The target is a cytoplasmic protein from Bacteria, and the chain shown may be only one domain of it.

Target sequence: MTKDRATSYREGIEMDYPVATNTKIYAGSLVCVNGNGFVVPGADTAGHKFIGVALEQVDNDPGANGAKSLRVRRTGVFEFDAVSITQAMVGDPMYAVDDHTFDDAGGPTNDIKVGILVKYVSATQGWIDVGR

The binder is a 93-residue minibinder, and it is the first running best.

Starting binder sequence: SRERMRRRLESLTFAEFQEEVAKYRNRYIAYLRRHPGGSPKLIRKKQRLKAHMREFKRRYQRLKRQGLGAERLRPSPDLVDAAYNFFVELRRQ

A model of the two together, with the target as the first chain:
């Protein structure tokens, strides 16, 4: 760069994203984007990338890619279901299983990281620092 | 029978074994939704299976990076036992 740039900025905690074709998203769910960049429910699916927690229900079924948008919270500490975790896993990365369930390494196939386990509640429930 | 399932599991490639484990993982998640908190026996068996799956994945990835026939890798006897014990217990639920 050869001069100062007036860079646009937001806090970026929440952002709107276009929803995939024929897709329904539930409020409070883990969400990903598919290979084309459209929002889909969180899952252990090859090529998908985690983007955050849905703040609202959006029903784009029927609908084309991007016909509706979804507000997503990209950060924060959220409690979700776990497949099988331990207290010793606090601080470890956690990975998507479905739109409300996570597991540690060795559980999911596609290693779609959703965040860090910050509080163990039980073997089947914990708090995730999302987006980290 | 135990021996038939063990022989089938022993013959699976890494990708096939992951697919089998994923099928039973989905069944286990359905069980957990019906039984909040799960069961201590199933939790212990799932944790043992996950530990052996981490090792299997490490070995597969190492062989793949080295170009040393990763697709010929087969699960260890301990992994097969851990998977069998978890799958059978889960089926009883």
């Amino acid at each position: 760069m050869t001069k100062d740039r007036a860079t646009s900025y937001r806090e970026g905690i929440e952002m709107d994203y276009p929803v995939a074709t024929n897709t329904k998203i539930y409020a409070g769910s883990l969400v990903c984007v598919n290979g084309n960049g459209f929002v889909v429910p969180g899952a252990d699916t090859a090529g998908h990338k985690f983007i955050g927690v849905a703040l609202e229900q959006v029903d784009n079924d029927p609908g084309a890619n991007g016909a509706k948008s979804l507000r997503v919270r990209r950060t924060g500490v959220f409690e979700f279901d776990a497949v099988s975790i331990t207290q010793a896993m606090v601080g470890d990365p956690m990975y998507a299983v479905d739109d409300h369930t996570f597991d540690d390494a060795g559980g999911p196939t596609n290693d779609i990281k959703v965040g860090i386990l910050v509080k163990y509640v039980s073997a089947t429930q914990g708090w995730i620092d999302v987006g980290r | 029978s135990r021996e038939r399932m063990r022989r089938r599991l022993e013959s699976l490639t890494f990708a096939e074994f992951q697919e089998e484990v994923a099928k039973y993982r989905n069944r286990y998640i359905a069980y957990l939704r019906r039984h909040p908190g799960g069961s201590p026996k199933l939790i212990r068996k799932k944790q043992r299976l996950k530990a052996h799956m981490r090792e299997f994945k490490r070995r597969y990835q190492r062989l793949k990076r080295q170009g040393l026939g990763a697709e010929r890798l087969r699960p260890s006897p301990d992994l097969v036992d851990a998977a069998y014990n978890f799958f059978v217990e889960l089926r009883r639920q």

Everything below, structures and outcomes alike, is computed; no assay has tested any of it.

## Candidate 1: R25F

Binding of the binder after R25F is predicted to be worse than that of the starting design, which stays the running best. R25, on the binder's helix 2, forms a salt bridge with target D44, packs against D44 and V97, and hydrogen-bonds to the backbone of G107. The model finds no dependable position for F25. A likely reason is charge: phenylalanine cannot pair with an aspartate.

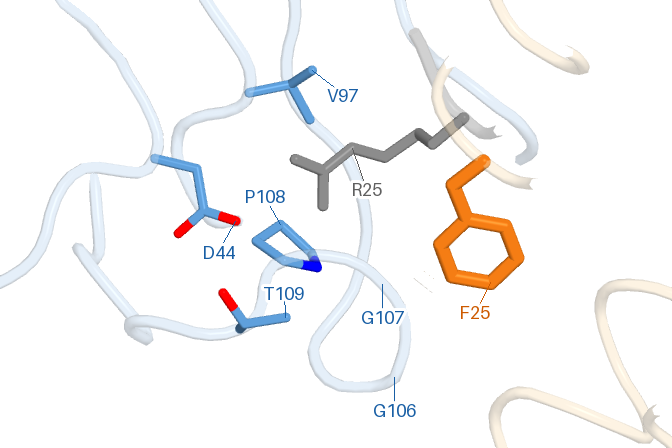
Close-up of R25F, with the old side chain in gray, the new one in orange and target residues including D44, V97 and G107 in blue. Here and below, any dashes link polar atoms that lie close in one sampled model; a bond that most other predictions lack is treated as absent in the text.

## Candidate 2: K57Q

Scoring K57Q suggests poorer predicted binding to the target, so K57 is kept. This lysine sits on helix 3 and forms a salt bridge with target D111. Glutamine is polar but uncharged, so it cannot replace that salt bridge, and its placement is uncertain in the model. The lost charge probably accounts for the drop.

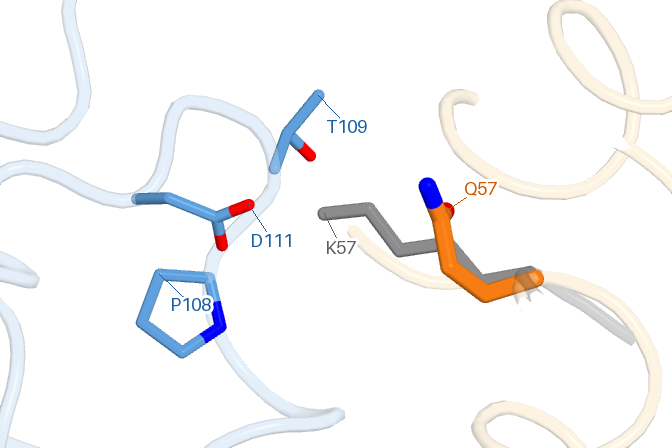
Close-up of K57Q, the variant laid onto the earlier design's pose, with target P108, T109 and D111.

## Candidate 3: Y28A

Should Y28A be adopted, the target is predicted to be held more weakly; the swap is dropped. Y28, on helix 2, lays its side chain against target V83. Alanine has no ring and very little surface to offer, and the model shows no reliable contact for it. Loss of that nonpolar packing is the probable cause.

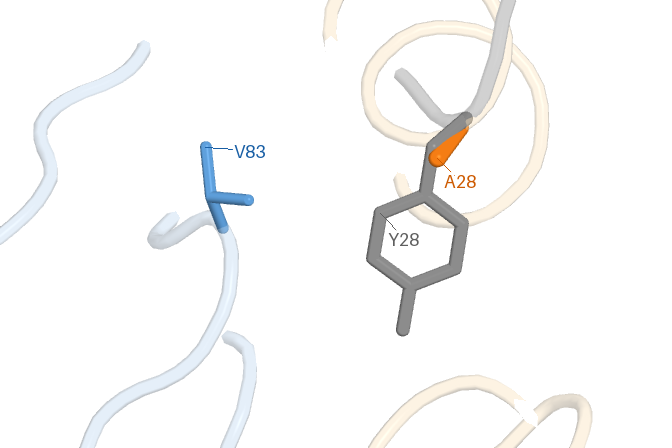
Close-up of Y28A, the variant laid onto the earlier design's pose, with target V83.

## Candidate 4: K50R

Binding of the binder after K50R is predicted to be worse than that of the running best, which is unchanged. K50, on helix 3, is a busy residue: it forms salt bridges with target D103 and D104, hydrogen-bonds to the backbone of S84, and packs against S84, D103, D104, G106 and G107. Arginine keeps the positive charge, yet the model cannot place it with confidence. Charge alone seems not to be enough here; arginine's bulkier end group may suit this crowded spot less well.

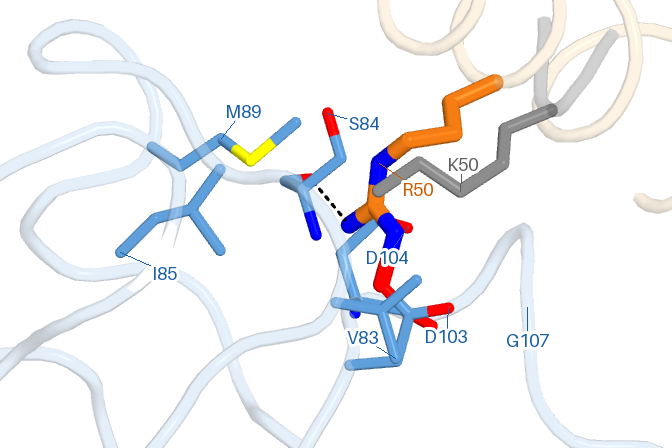
Close-up of K50R, with target S84, D103, D104 and G107 among the residues drawn.

## Candidate 5: L32T

Scoring L32T suggests poorer predicted binding to the target, and L32 stays. On helix 2, L32 packs against target T124. Threonine is smaller and more polar, and no trustworthy contact is modelled for it. The reduced nonpolar surface plausibly explains the result.

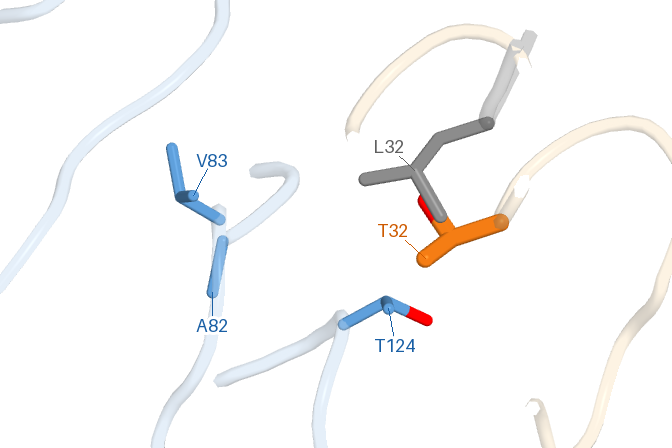
Close-up of L32T, with target A82, V83 and T124.

## Candidate 6: R54Q

Should R54Q be adopted, the target is predicted to be held more weakly, so the running best stands. R54, on helix 3, forms a salt bridge with target D104, and it packs against A105 and hydrogen-bonds to that residue's backbone. Q54 has no charge to offer D104, and its pose is not dependable. As with K57Q, the missing charge is the likeliest reason.

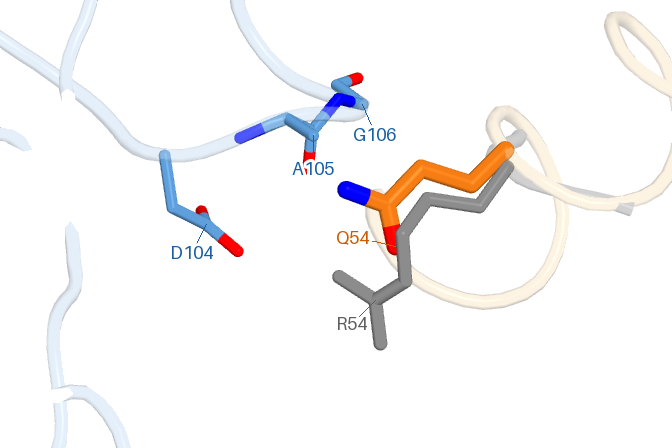
Close-up of R54Q, the variant laid onto the earlier design's pose, with target D104, A105 and G106.

## Candidate 7: R74P

Binding of the binder after R74P is predicted to be better than that of the running best, so P74 is carried forward. Position 74 lies in a loop of the binder, and neither arginine nor proline makes a steady contact with the target. The one gain is elsewhere: the side chain of K57 now hydrogen-bonds to the backbone of target P108. How a distant loop swap would bring this about is not clear from the contacts. Proline does stiffen a chain, which may help the binder hold its shape.

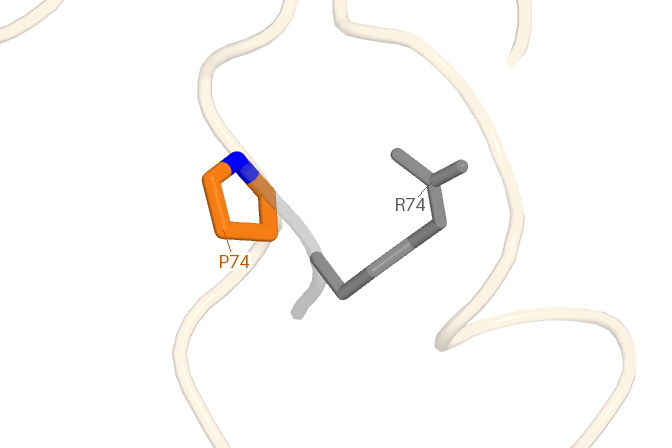
Close-up of R74P, where no target residue is close enough to be drawn.

## Candidate 8: I43V

Scoring I43V suggests poorer predicted binding to the target, and I43 is retained. This helix 3 residue packs against target A123, and its own backbone hydrogen-bonds to S84. Valine is shorter by one carbon, and only marginal contact with S84 and A123 remains. The neighboring Q47 also loses its hydrogen bond to the backbone of I85. The smaller side chain probably fills the site less well.

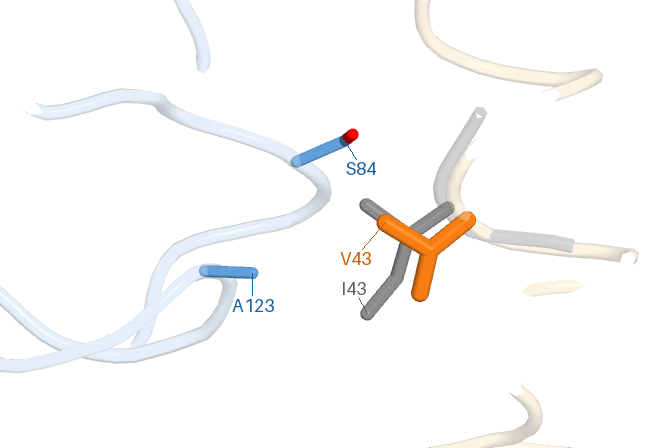
Close-up of I43V, with target S84 and A123.

## Candidate 9: G37L

Should G37L be adopted, the target is predicted to be held much more weakly; the swap is rejected. G37 is in a loop and only just meets target T124. L37 has no settled position in the model. So little contact is at stake that its loss cannot explain so large a drop. Glycine allows backbone shapes that other residues resist, so the loop itself may suffer.

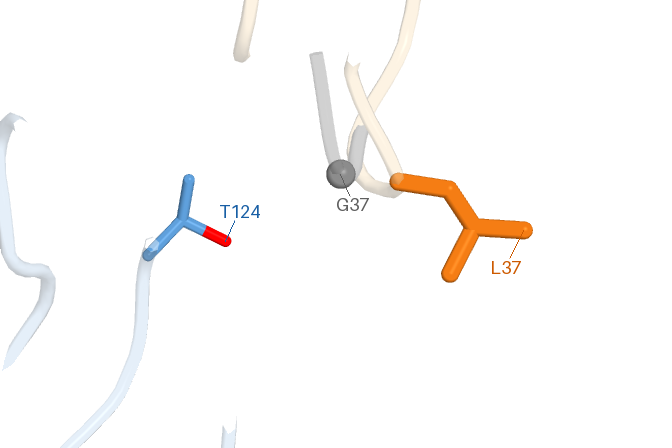
Close-up of G37L, with target T124.

## Candidate 10: L32F

Binding of the binder after L32F is predicted to be worse than that of the running best, so L32 stays again. Leucine packs against target T124, whereas the larger, aromatic phenylalanine gets no confident placement. Since threonine also failed here, nonpolar character alone does not seem sufficient; size probably matters too.

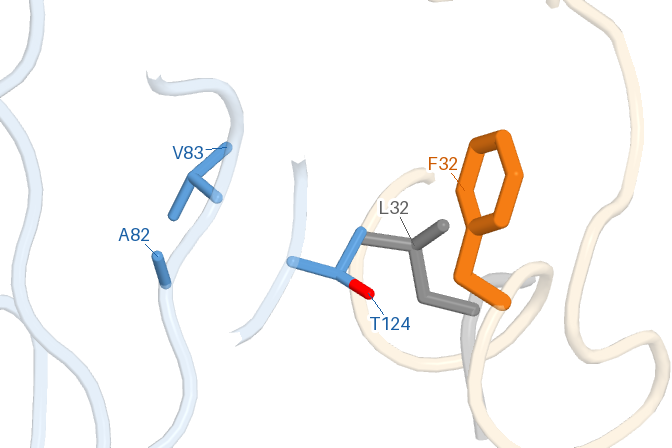
Close-up of L32F, the variant laid onto the earlier design's pose, with target A82, V83 and T124.

## Candidate 11: R27A

Scoring R27A suggests much poorer predicted binding to the target, and R27 is kept. R27 is on helix 2 but has no steady contact with the target, and neither does alanine. The contacts therefore leave the result unexplained. The arginine may matter within the binder itself, though nothing here shows how.

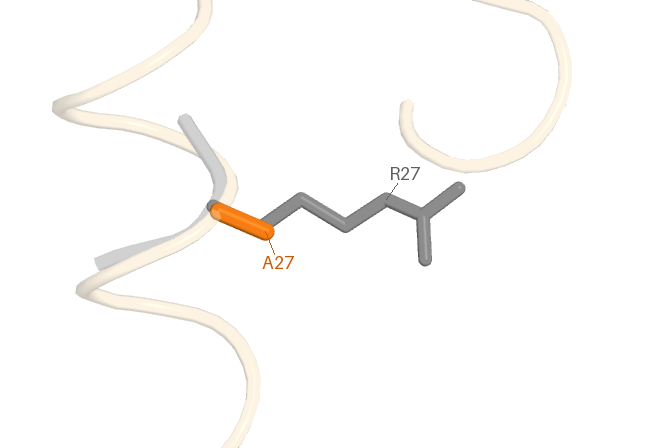
Close-up of R27A, where no target residue is close enough to be drawn.

## Candidate 12: R25M

Should R25M be adopted, the target is predicted to be held much more weakly, so R25 remains. Methionine is long and flexible but uncharged. It cannot keep the salt bridge with target D44, and the model does not place it reliably. Together with R25F, this suggests that a nonpolar side chain, aromatic or not, is a poor substitute for the positive charge.

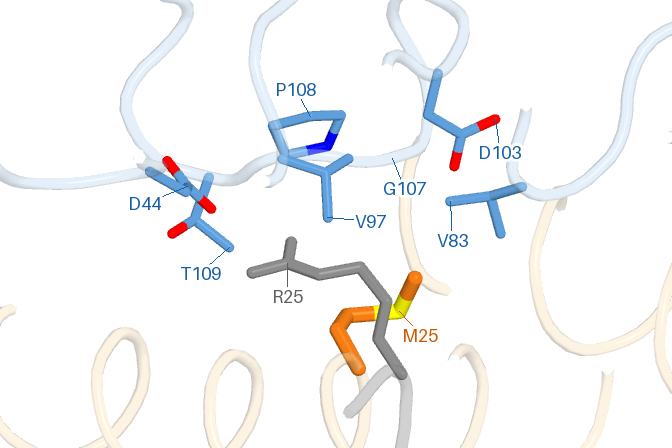
Close-up of R25M, with target D44, V97, G107 and P108 among the residues drawn.

## Candidate 13: K46M

Binding of the binder after K46M is predicted to be better than that of the running best, and M46 is carried forward. On helix 3, both lysine and methionine pack against target V83 and S84. Nearby, Y28 gains a hydrogen bond to the backbone of V83 and K50 gains one to S84, while I43 and Q47 each lose one to S84. The lysine had no salt bridge to give up, and nonpolar methionine probably suits V83 better.

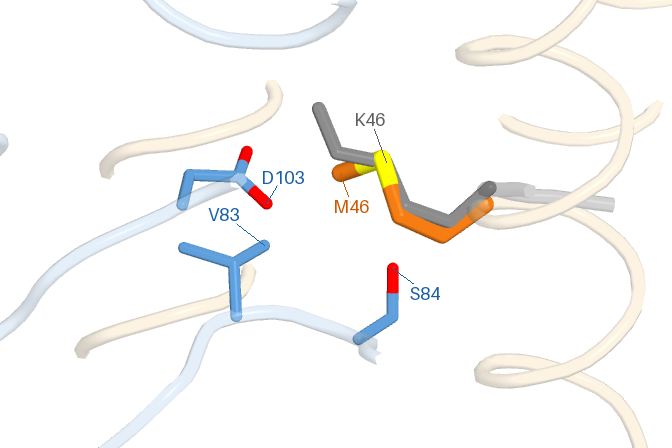
Close-up of K46M, with target V83, S84 and D103.

## Candidate 14: I29Y

Scoring I29Y suggests poorer predicted binding to the target, so I29 stays. Isoleucine, on helix 2, packs against target V83; tyrosine packs against both V83 and V97. R25 also gains a hydrogen bond to T109. Against that, R25 loses its packing on V97, Y28 its hydrogen bond to the backbone of V83, and R33 its salt bridge with D98. The bulkier ring may gain its own contact at its neighbors' expense.

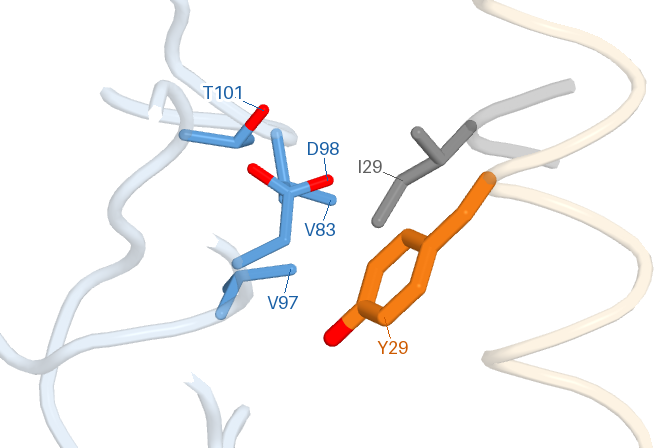
Close-up of I29Y, with target V83, V97, D98 and T101.

## Candidate 15: Y28F

Should Y28F be adopted, the target is predicted to be held much more tightly, and F28 joins the running best. The swap removes only a hydroxyl group. The hydrogen bond to the backbone of target V83 goes, but the ring still packs against V83. I43 now packs against S84, and K50 trades its hydrogen bond to S84 for one to the backbone of V83 while losing its packing on D103. A wholly nonpolar ring probably suits V83 better, though so large a gain is more than these contacts account for.

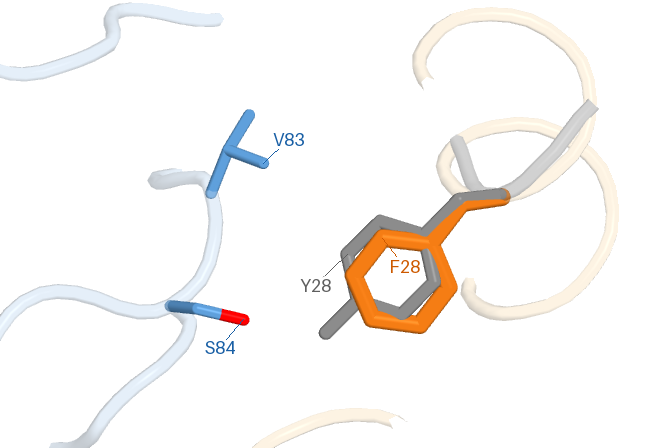
Close-up of Y28F, with target V83 and S84.

## Candidate 16: A22L

Binding of the binder after A22L is predicted to be much worse than that of the running best, and A22 is kept. This small helix 2 residue packs against target P108. Leucine loses that contact and only grazes T109. R25 and I43 also lose packing, on V83 and S84 respectively, and K50 swaps its hydrogen bond to the backbone of V83 for one to S84. There is probably too little room for a larger side chain.

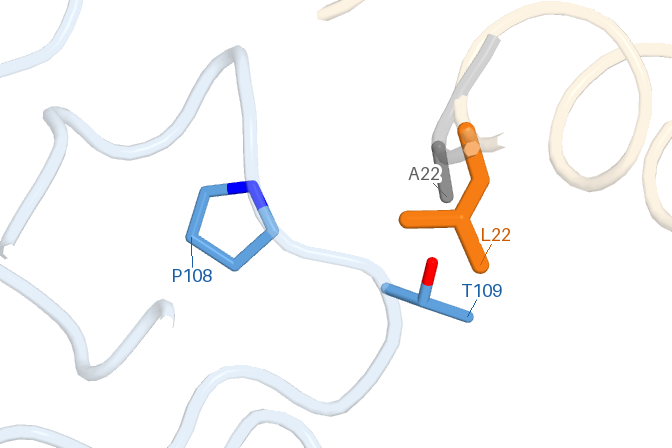
Close-up of A22L, with target P108 and T109.

## Candidate 17: K57Y

Scoring K57Y suggests much poorer predicted binding to the target, so K57 stays. In the running best, the lysine side chain hydrogen-bonds to the backbones of target A105 and G107. Tyrosine loses both bonds and has only slight contact with D111. It also lacks the positive charge, as glutamine did, which may be the common weakness.

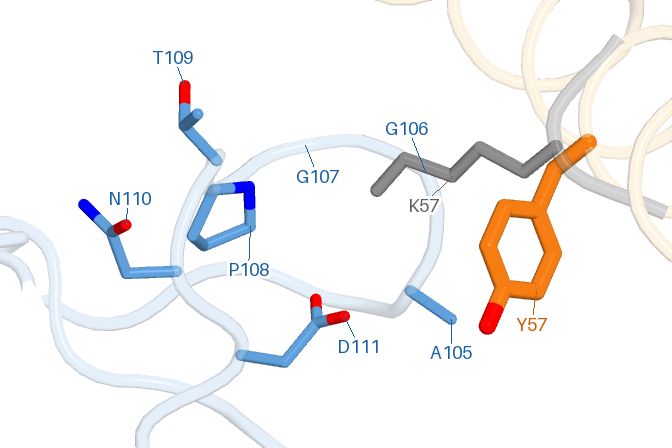
Close-up of K57Y, with target A105, G107, P108 and D111 among the residues drawn.

## What this target wants from a binder

The overall best is the starting design with R74P, K46M and Y28F, and it is predicted to bind far better than the start.

Final binder sequence: SRERMRRRLESLTFAEFQEEVAKYRNRFIAYLRRHPGGSPKLIRKMQRLKAHMREFKRRYQRLKRQGLGAERLPPSPDLVDAAYNFFVELRRQ

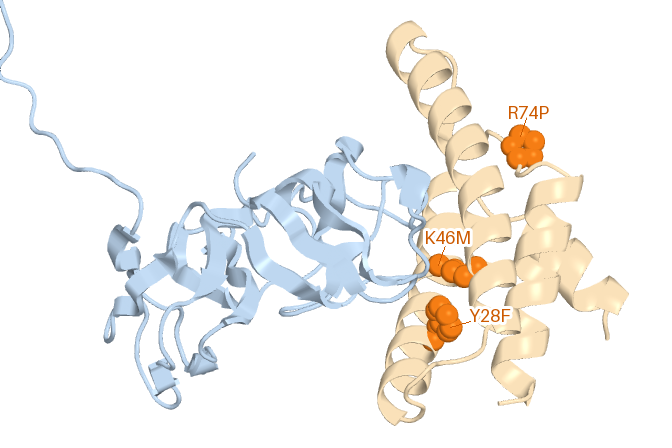
The whole final complex, with the target in pale blue, the binder in pale orange and the side chains that differ from the start as orange spheres.

The predictions favor positive charge facing the target's aspartates. R25 pairs with D44, R33 with D98, K50 with D103 and D104, and R54 with D104. Uncharged swaps at 25, 54 and 57 are all predicted to weaken binding. The kind of charged residue can matter as well: position 50 favors lysine over arginine.

Between these charges, the predictions favor nonpolar side chains of the right size. Position 28 wants an aromatic ring without a hydroxyl against V83, and alanine is too little. Methionine at 46 does better than lysine beside V83 and S84. Leucine at 32 is preferred to both threonine and phenylalanine, isoleucine at 43 to valine, and isoleucine at 29 to tyrosine. Position 22, against P108, should stay small.

Avoid trading a charged contact for a nonpolar one, and avoid judging a bulky swap by its own contacts alone, since its neighbors may lose theirs. Treat positions away from the interface with care too: G37 and R27 appear to matter, and P74 appears to help, for reasons the contacts do not settle.